# Binding a strand edge on an RNase H-like domain

An exposed β-strand offers backbone hydrogen bonds that water can satisfy as well as any protein can. A binder has to replace that water while fitting the mix of greasy and charged side chains nearby. Here that problem is posed by a reverse transcriptase RNase H-like domain-containing protein from Austropuccinia psidii MF-1.

Target: MPDFKLPFKLYIDSTGDGVGAALHQVQIINDKPVEGPICFISRQIKPTEARYGASQMECLCLVWDLEELNYLLEGCAFEVITDCTTVESLLNMKTPNRHILRWQIAIQEYRGNMSIVHKNGNIHKKCRWNEHIDITK

Starting minibinder, 91 residues: MEFFSEEDFKKAREILKKYKKSKKGTVVIAKFPASGSDPKNVVVVAYFNGKDDDEIKIMMINAYFIDIESVIKFLVRQAKKKGYKVEFVEL

Backbone model:
Amino acid sequence: MPDFKLPFKLYIDSTGDGVGAALHQVQIINDKPVEGPICFISRQIKPTEARYGASQMECLCLVWDLEELNYLLEGCAFEVITDCTTVESLLNMKTPNRHILRWQIAIQEYRGNMSIVHKNGNIHKKCRWNEHIDITK
Amino acid sequence: MEFFSEEDFKKAREILKKYKKSKKGTVVIAKFPASGSDPKNVVVVAYFNGKDDDEIKIMMINAYFIDIESVIKFLVRQAKKKGYKVEFVEL
Repeated sequence: MPDFKLPFKLYIDSTGDGVGAALHQVQIINDKPVEGPICFISRQIKPTEARYGASQMECLCLVWDLEELNYLLEGCAFEVITDCTTVESLLNMKTPNRHILRWQIAIQEYRGNMSIVHKNGNIHKKCRWNEHIDITK
Repeated sequence: MEFFSEEDFKKAREILKKYKKSKKGTVVIAKFPASGSDPKNVVVVAYFNGKDDDEIKIMMINAYFIDIESVIKFLVRQAKKKGYKVEFVEL
């Protein structure tokens, strides 16, 4: 049972043919902090989405993950953990195109509770579901 | 501590492979004992969207951190609201 007072960690991943996330929380178990998964979500990208570059795909991923997990994340503090260095720049772009603007609008309700954290290299170990859930195979 | 094991992910993949062509327009829900977290359950919720181009969505939920029955009831209501059939399956 999630303790909604404790912060969530949302690991997002748009590598391969899909977008998705692993939602984690750190809880205190036997006087030690233990980070564990709460749920995983994933979907296959649409043919119209296959043209996006890596940064745009990560933005799409974040927006979809937030929409799918709103019932858990609404009103809660959380970190978005990504290996994409430019996703925050796109979401803060002052002259966005139509797609970016739509994503910027979609995340507005979370900006007060959300921080975006960049981490290299190890995000896939914490978010292994994309490697294990190949919905095309 | 590991809440989803490799075997849990294998079962999720098996559900996707088994039903992706035969259950279009259906949300398939499977609950099974977690192999990595005893006595916890894993719930797989797989959406097979035959109405839009091959949108397949999966959610895996670990009972250790969440009230599974309440989440399942919520997900069933949302799926029916969107016009999906809902089927519970066993592995």

Every structure and every effect on binding here is computed, not measured. Each step makes substitutions in the incumbent, the best binder so far, and they carry forward only if the variant replaces it.

## The pairing strand, its loop and the first helix

Q: Binder M59 rests on target I41, while binder F65 covers target Q27 and G36 to I38 and makes a backbone hydrogen bond with target M1. What does M59→E + F65→K do?

A: The variant is predicted to bind far more weakly and finds no reliable placement. Charges probably suit these largely nonpolar contacts poorly, though either substitution could be responsible.

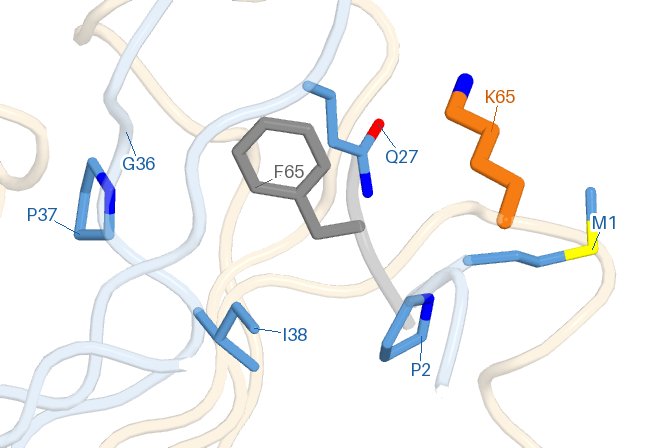
F65→K on the earlier pose, with the old side chain gray, the new one orange, and target residues including Q27, P37 and I38 blue. Dashes in these pictures mark polar contacts in a single prediction; the text goes by what most predictions agree on, which may be fewer bonds.

Q: Binder L16 lies against target I135. What about L16→N + F65→G?

A: Weaker binding is predicted, again with an uncertain pose. Both substitutions remove hydrophobic surface, which may explain it.

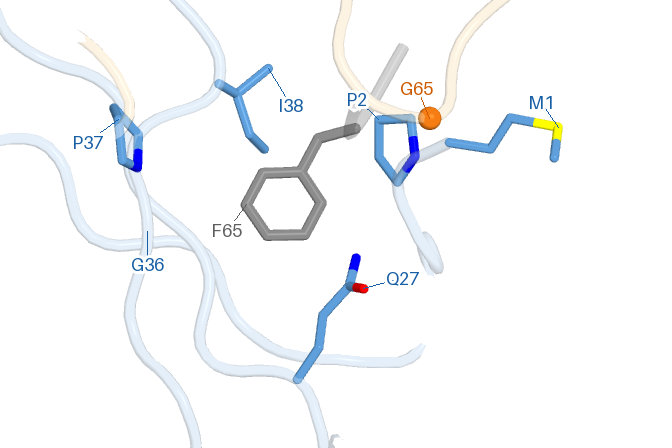
F65→G on the earlier pose, beside target Q27, P37 and I38.

Q: Binder E6 forms a salt bridge with target R128 and hydrogen-bonds to target H132; binder K17 has no lasting partner. How does E6→Q + K17→E fare?

A: Predicted binding is about the same, so the incumbent stays. Q6 leans on target H132, and the salt bridge seems dispensable.

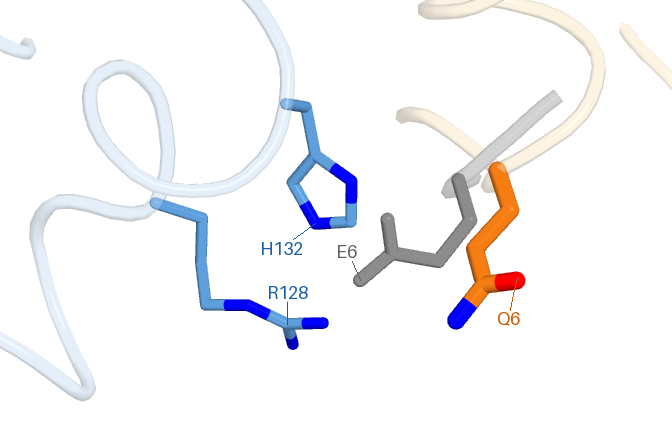
E6→Q beside target R128 and H132.

Q: Binder V42 has no regular contact, and binder D54 grazes target Q44. What comes of E6→D + V42→L + D54→F?

A: The prediction hardly moves, and nothing is kept. D6 still pairs with target R128, and F54 reaches target I135, without evident net benefit.

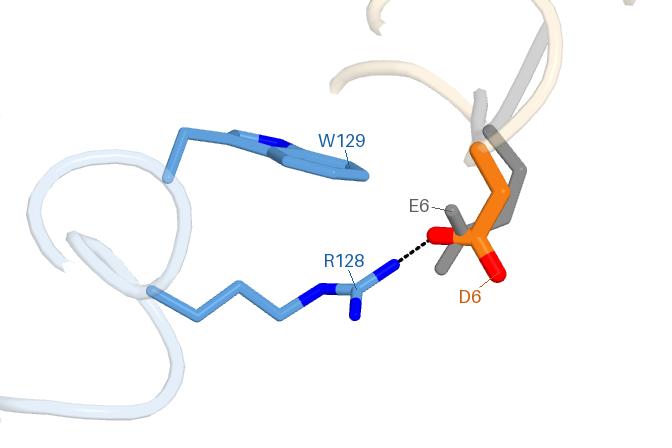
E6→D near target R128 and W129, with the old binder on the new pose.

## Facing the target's helices

Q: Binder K57 lies on target W64 and pairs with target E68. Binder D67 brushes target M1, and K17 is unengaged. What follows K17→Q + K57→N + D67→W?

A: This design is predicted to bind much more weakly, with no dependable pose. Short, neutral asparagine cannot reproduce lysine's salt bridge, making it a plausible culprit among the three.

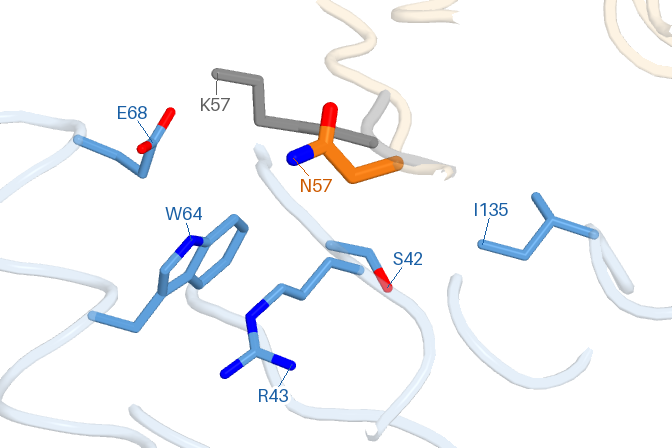
K57→N near target R43, W64 and E68.

Q: Binder Q78, in the second helix, holds nothing on the target. Does Q78→K matter?

A: Yes, it is predicted to bind more tightly and becomes the incumbent. K78 forms a salt bridge with target E68. The substitution stands alone, and a second positive charge beside that carboxylate is the likely reason.

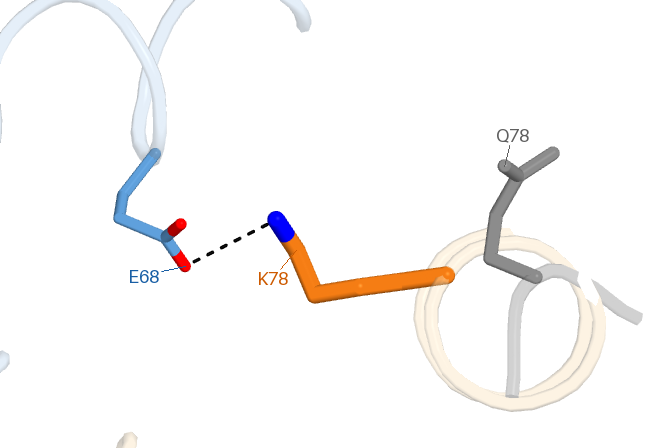
Q78→K beside target E68.

Q: Binder K57 now touches target R43 as well as W64 and E68, while binder L75 has no partner. What of K57→I + L75→I?

A: Predicted binding weakens. I57 retains target W64 but not the salt bridge, and binder I56 loses its backbone bond to target Q44. Hydrophobic contact alone appears insufficient at 57.

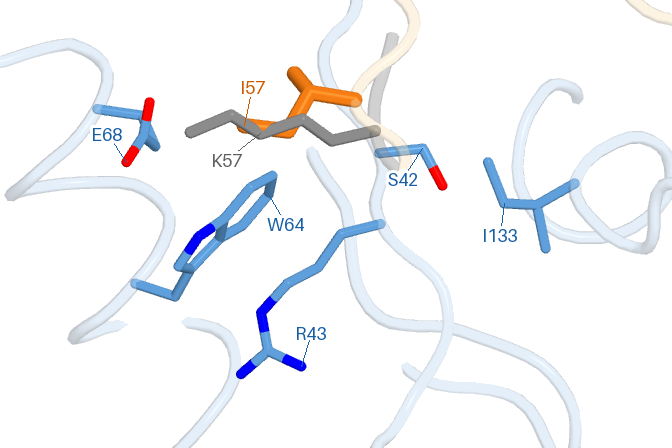
K57→I near target R43, W64 and E68.

Q: Binder F4 sits on target P37, I38 and F40, binder R13 on target W129 and H132, and binder Y64 skims target M1. What happens with F4→M + R13→L + Y64→L?

A: The trio is predicted to bind more tightly, and all three carry forward. In a shifted pose, M4 touches target F40 and makes a backbone hydrogen bond to target R128, L13 meets target W129 and I133, and L64 remains marginal. Leucine may suit that hydrophobic patch better than arginine, but the credit cannot be divided.

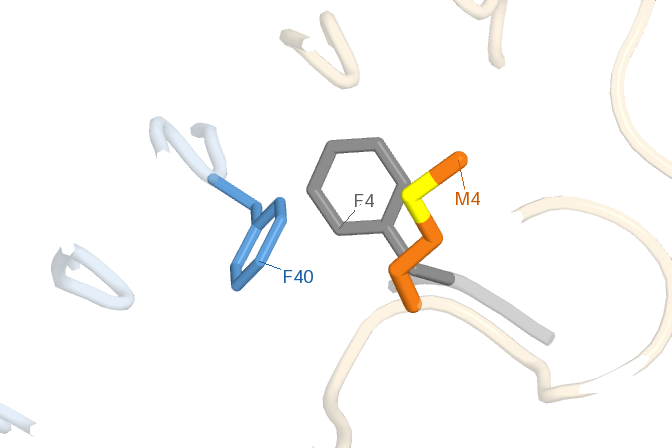
F4→M beside target F40, with the old binder on the new pose.

Q: Binder F9 contacts target R128 and W129, and binder K57 keeps its partners. How does F9→W + K57→N compare?

A: Binding is predicted to be far weaker. W9 reaches target W129, N130 and I133, but N57 only grazes target W64 and E68, and the backbone bond to target Q44 disappears. Suspicion again falls on losing the lysine.

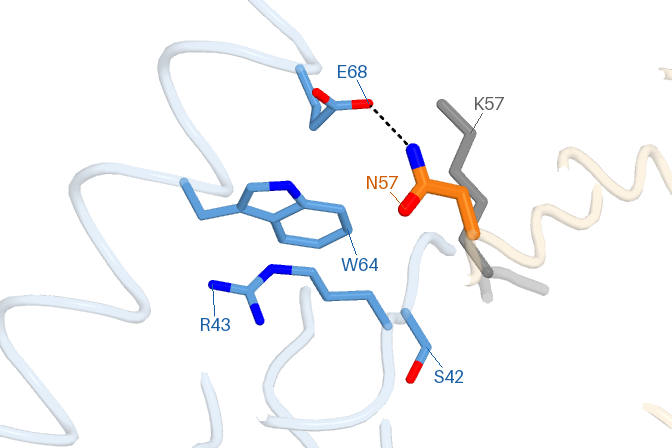
K57→N near target S42, R43, W64 and E68.

Q: Binder E2 currently has no persistent contact. What does the charge reversal E2→R do?

A: The model has it binding more weakly. R2 finds no partner either, and binder I56 releases target Q44. The local contacts do not explain why.

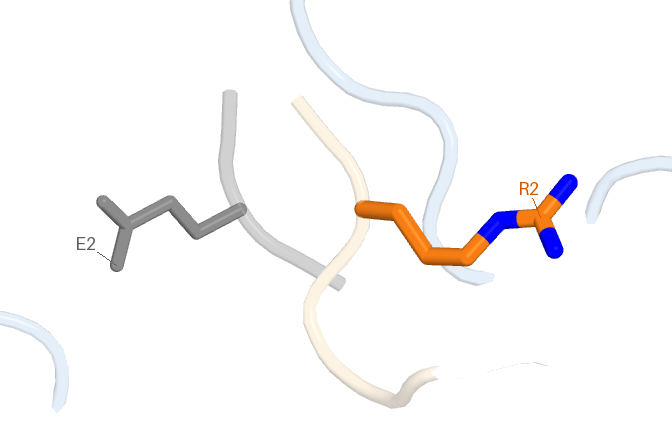
E2→R with the old binder on the new pose and no target residue close enough to draw.

## Around the target's C-terminal tail

Q: Binder L13 lies on target W129 and I133. Binder M1 is free, and binder L64 just reaches the target's own M1. What about M1→V + L13→Y + L64→F?

A: Predicted binding drops sharply. The pose moves: Y13 hydrogen-bonds to the backbone of target H132 and I133, F64 meets target I29, and V1 brushes target V34. These contacts may not repay the packing lost on target F40, W129 and I133.

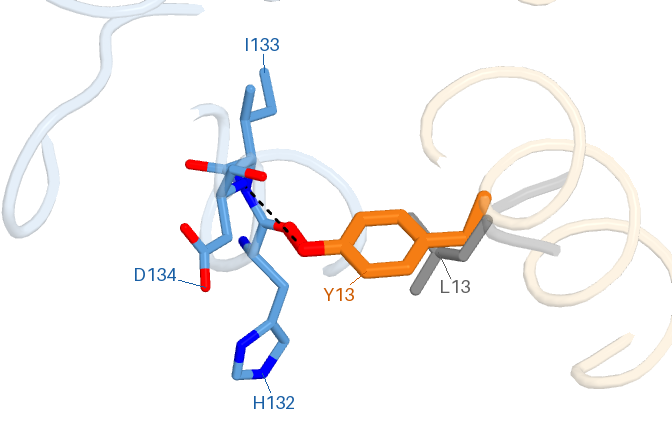
L13→Y near target H132, I133 and D134, with the old binder on the new pose.

Q: Binder K21 touches target K137; binder I58 pairs its backbone with target S42 and contacts target W129. What does K21→M + I58→F bring?

A: The pair is predicted to bind far more weakly. M21 loses contact, while F58 keeps the backbone bond and lies on target I133. Its ring may crowd the site, since binder M4 leaves target F40.

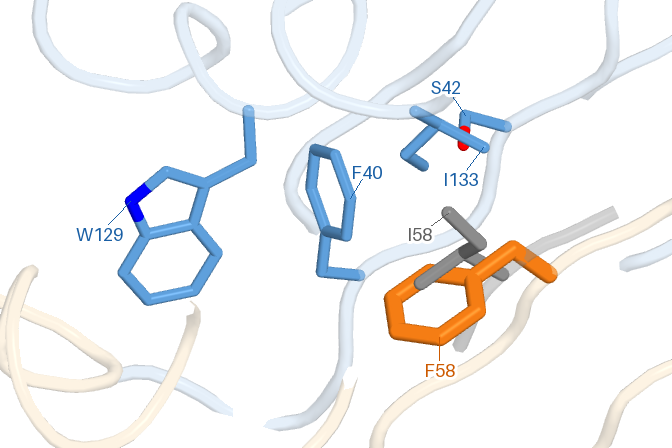
I58→F among target F40, S42, W129 and I133.

Q: Binder F48 leans on target I135, and binder G50 has no stable contact. How does F48→D + G50→A do?

A: Much weaker binding is predicted. Neither new residue engages the target, and a carboxylate is probably a poor replacement for a ring beside isoleucine.

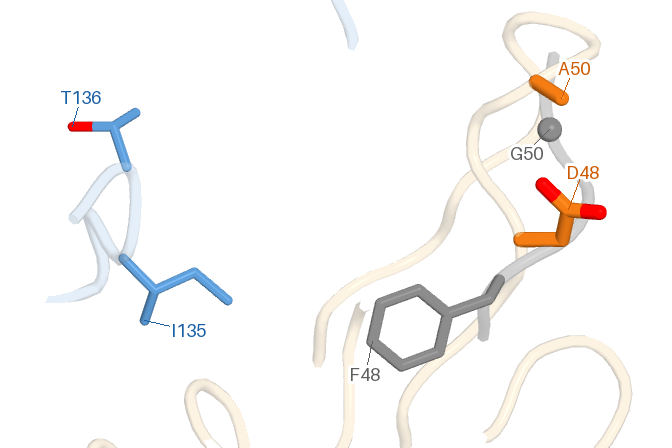
F48→D + G50→A near target I135 and T136.

## Along the strand to the second helix

Q: Binder D54 skims target K46, I135 and T136, and binder M60 pairs its backbone with target F40. What results from D54→Q + M60→I?

A: This variant is predicted to bind far more weakly. Q54 has no partner, and I60 keeps the pairing and adds packing on target F40. Binder I56 slips off target Q44 and I133, suggesting a less well seated strand.

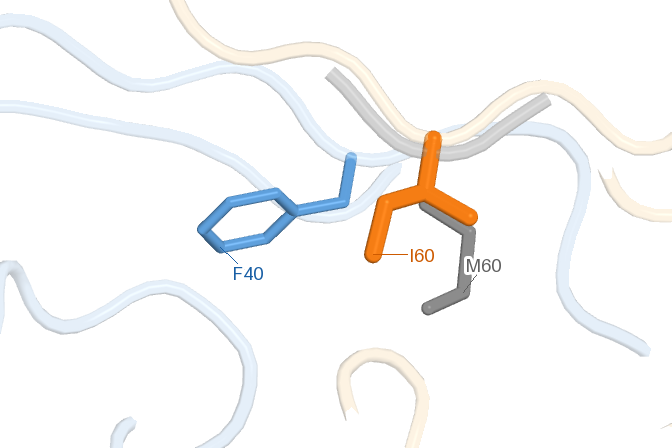
M60→I beside target F40.

Q: Binder E55 touches target R43 but sits near the like charge of target E68; binder F65 covers target P2, Q27 and I38. What of E55→R + F65→M?

A: The prediction is for weaker binding. R55 moves onto target Q44 and K46, and M65 onto target G36 to I38. The shifted pose lacks binder K57's salt bridge, which may outweigh any relief of repulsion.

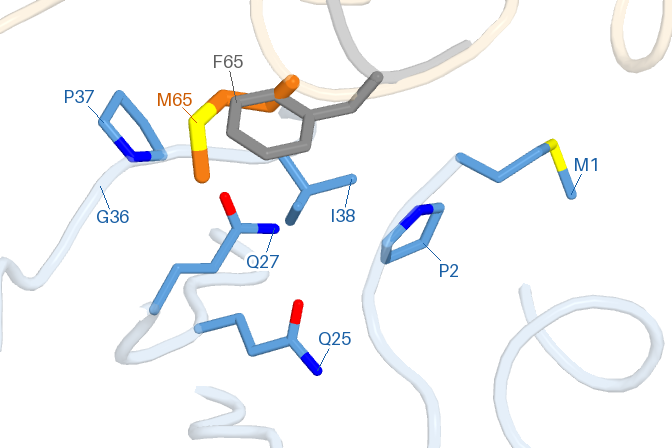
F65→M near target Q27, G36, P37 and I38.

Q: Neither binder K11 nor binder F74 now contacts the target consistently. What does K11→R + F74→H do?

A: It is predicted to bind more tightly and takes over as incumbent. R11 stays unengaged, while H74 lies against target Y71 and hydrogen-bonds to the backbone of target E68. A ring with a polar edge plausibly suits this spot, although H74 is not tested alone.

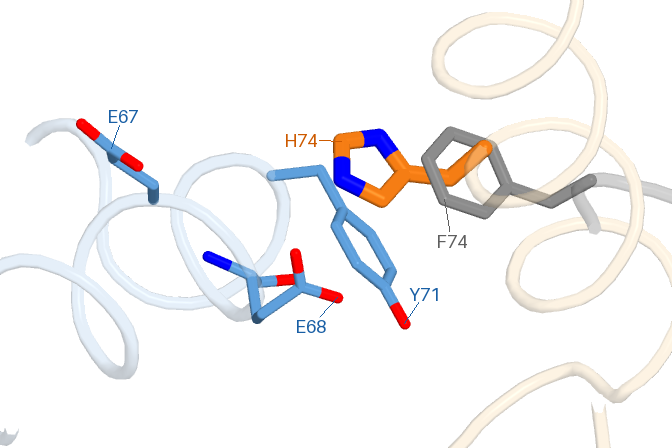
F74→H beside target E67, E68 and Y71.

Q: Binder F65 rests on target Q27 and I38, while binder A46 and A79 lack partners. What follows A46→I + F65→L + A79→R?

A: Modelled binding becomes far weaker. L65 keeps only target I38, and I46 and R79 gain no contact. Losing the ring may matter, or the larger replacements for alanine may strain the fold.

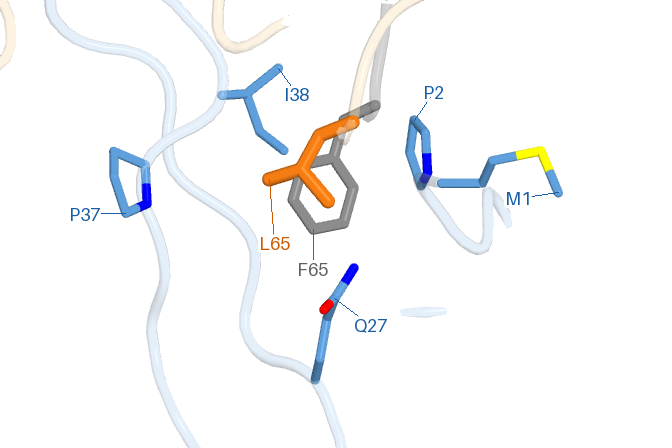
F65→L near target Q27, P37 and I38.

Q: Binder I66 nestles against target I38, C39 and L72, binder M60 pairs with target F40, and A79 remains unengaged. What about M60→K + I66→L + A79→R?

A: The design is predicted to bind much more weakly. K60 and L66 preserve and extend the old contacts, and R79 makes none. Farther away, binder E2 loses a salt bridge to target R128, and binder F3 leaves target P37 and I38. Which substitution causes this is unclear.

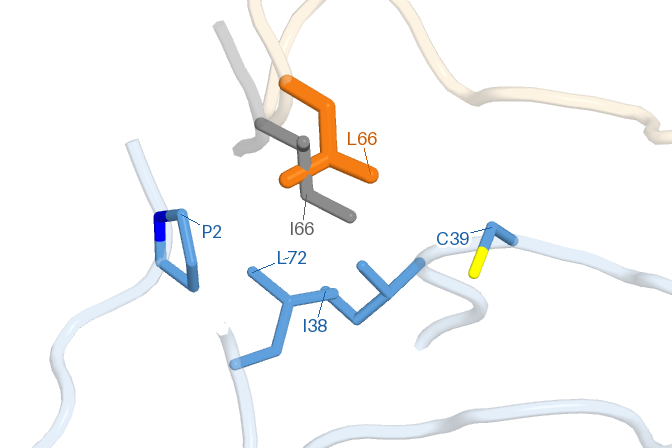
I66→L among target P2, I38, C39 and L72.

## The whole interface

The best design carries F4→M + K11→R + R13→L + Y64→L + F74→H + Q78→K and is predicted to bind far more tightly than the start, in a confidently modelled complex.

Final sequence: MEFMSEEDFKRALEILKKYKKSKKGTVVIAKFPASGSDPKNVVVVAYFNGKDDDEIKIMMINALFIDIESVIKHLVRKAKKKGYKVEFVEL

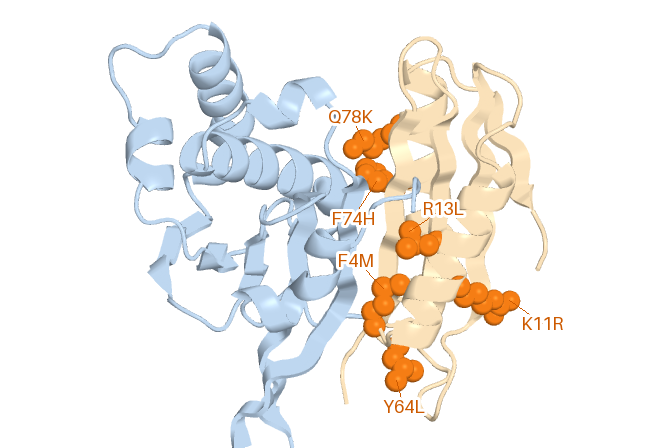
The final complex, with the target pale blue, the binder pale orange and side chains that differ from the start as orange spheres.

The predictions favor a binder strand whose positions 56, 58, 60 and 62 pair with the backbone of target Q44, S42, F40 and I38. On one flank, they favor lysines at binder 57 and 78 around target E68, with histidine at 74 against target Y71. Elsewhere they favor hydrophobic cover: binder F65 and I66 around target I38, binder F3 and M4 on target F40, and binder F9 and I56 on target I133.

They disfavor removing the charge at binder 57, replacing the ring at 65, or placing arginine at 2, tyrosine at 13, aspartate at 48, phenylalanine at 58, or isoleucine or lysine at 60. Most of these warnings come from combined substitutions, so the recurring ones, at 57 and 65, deserve particular weight.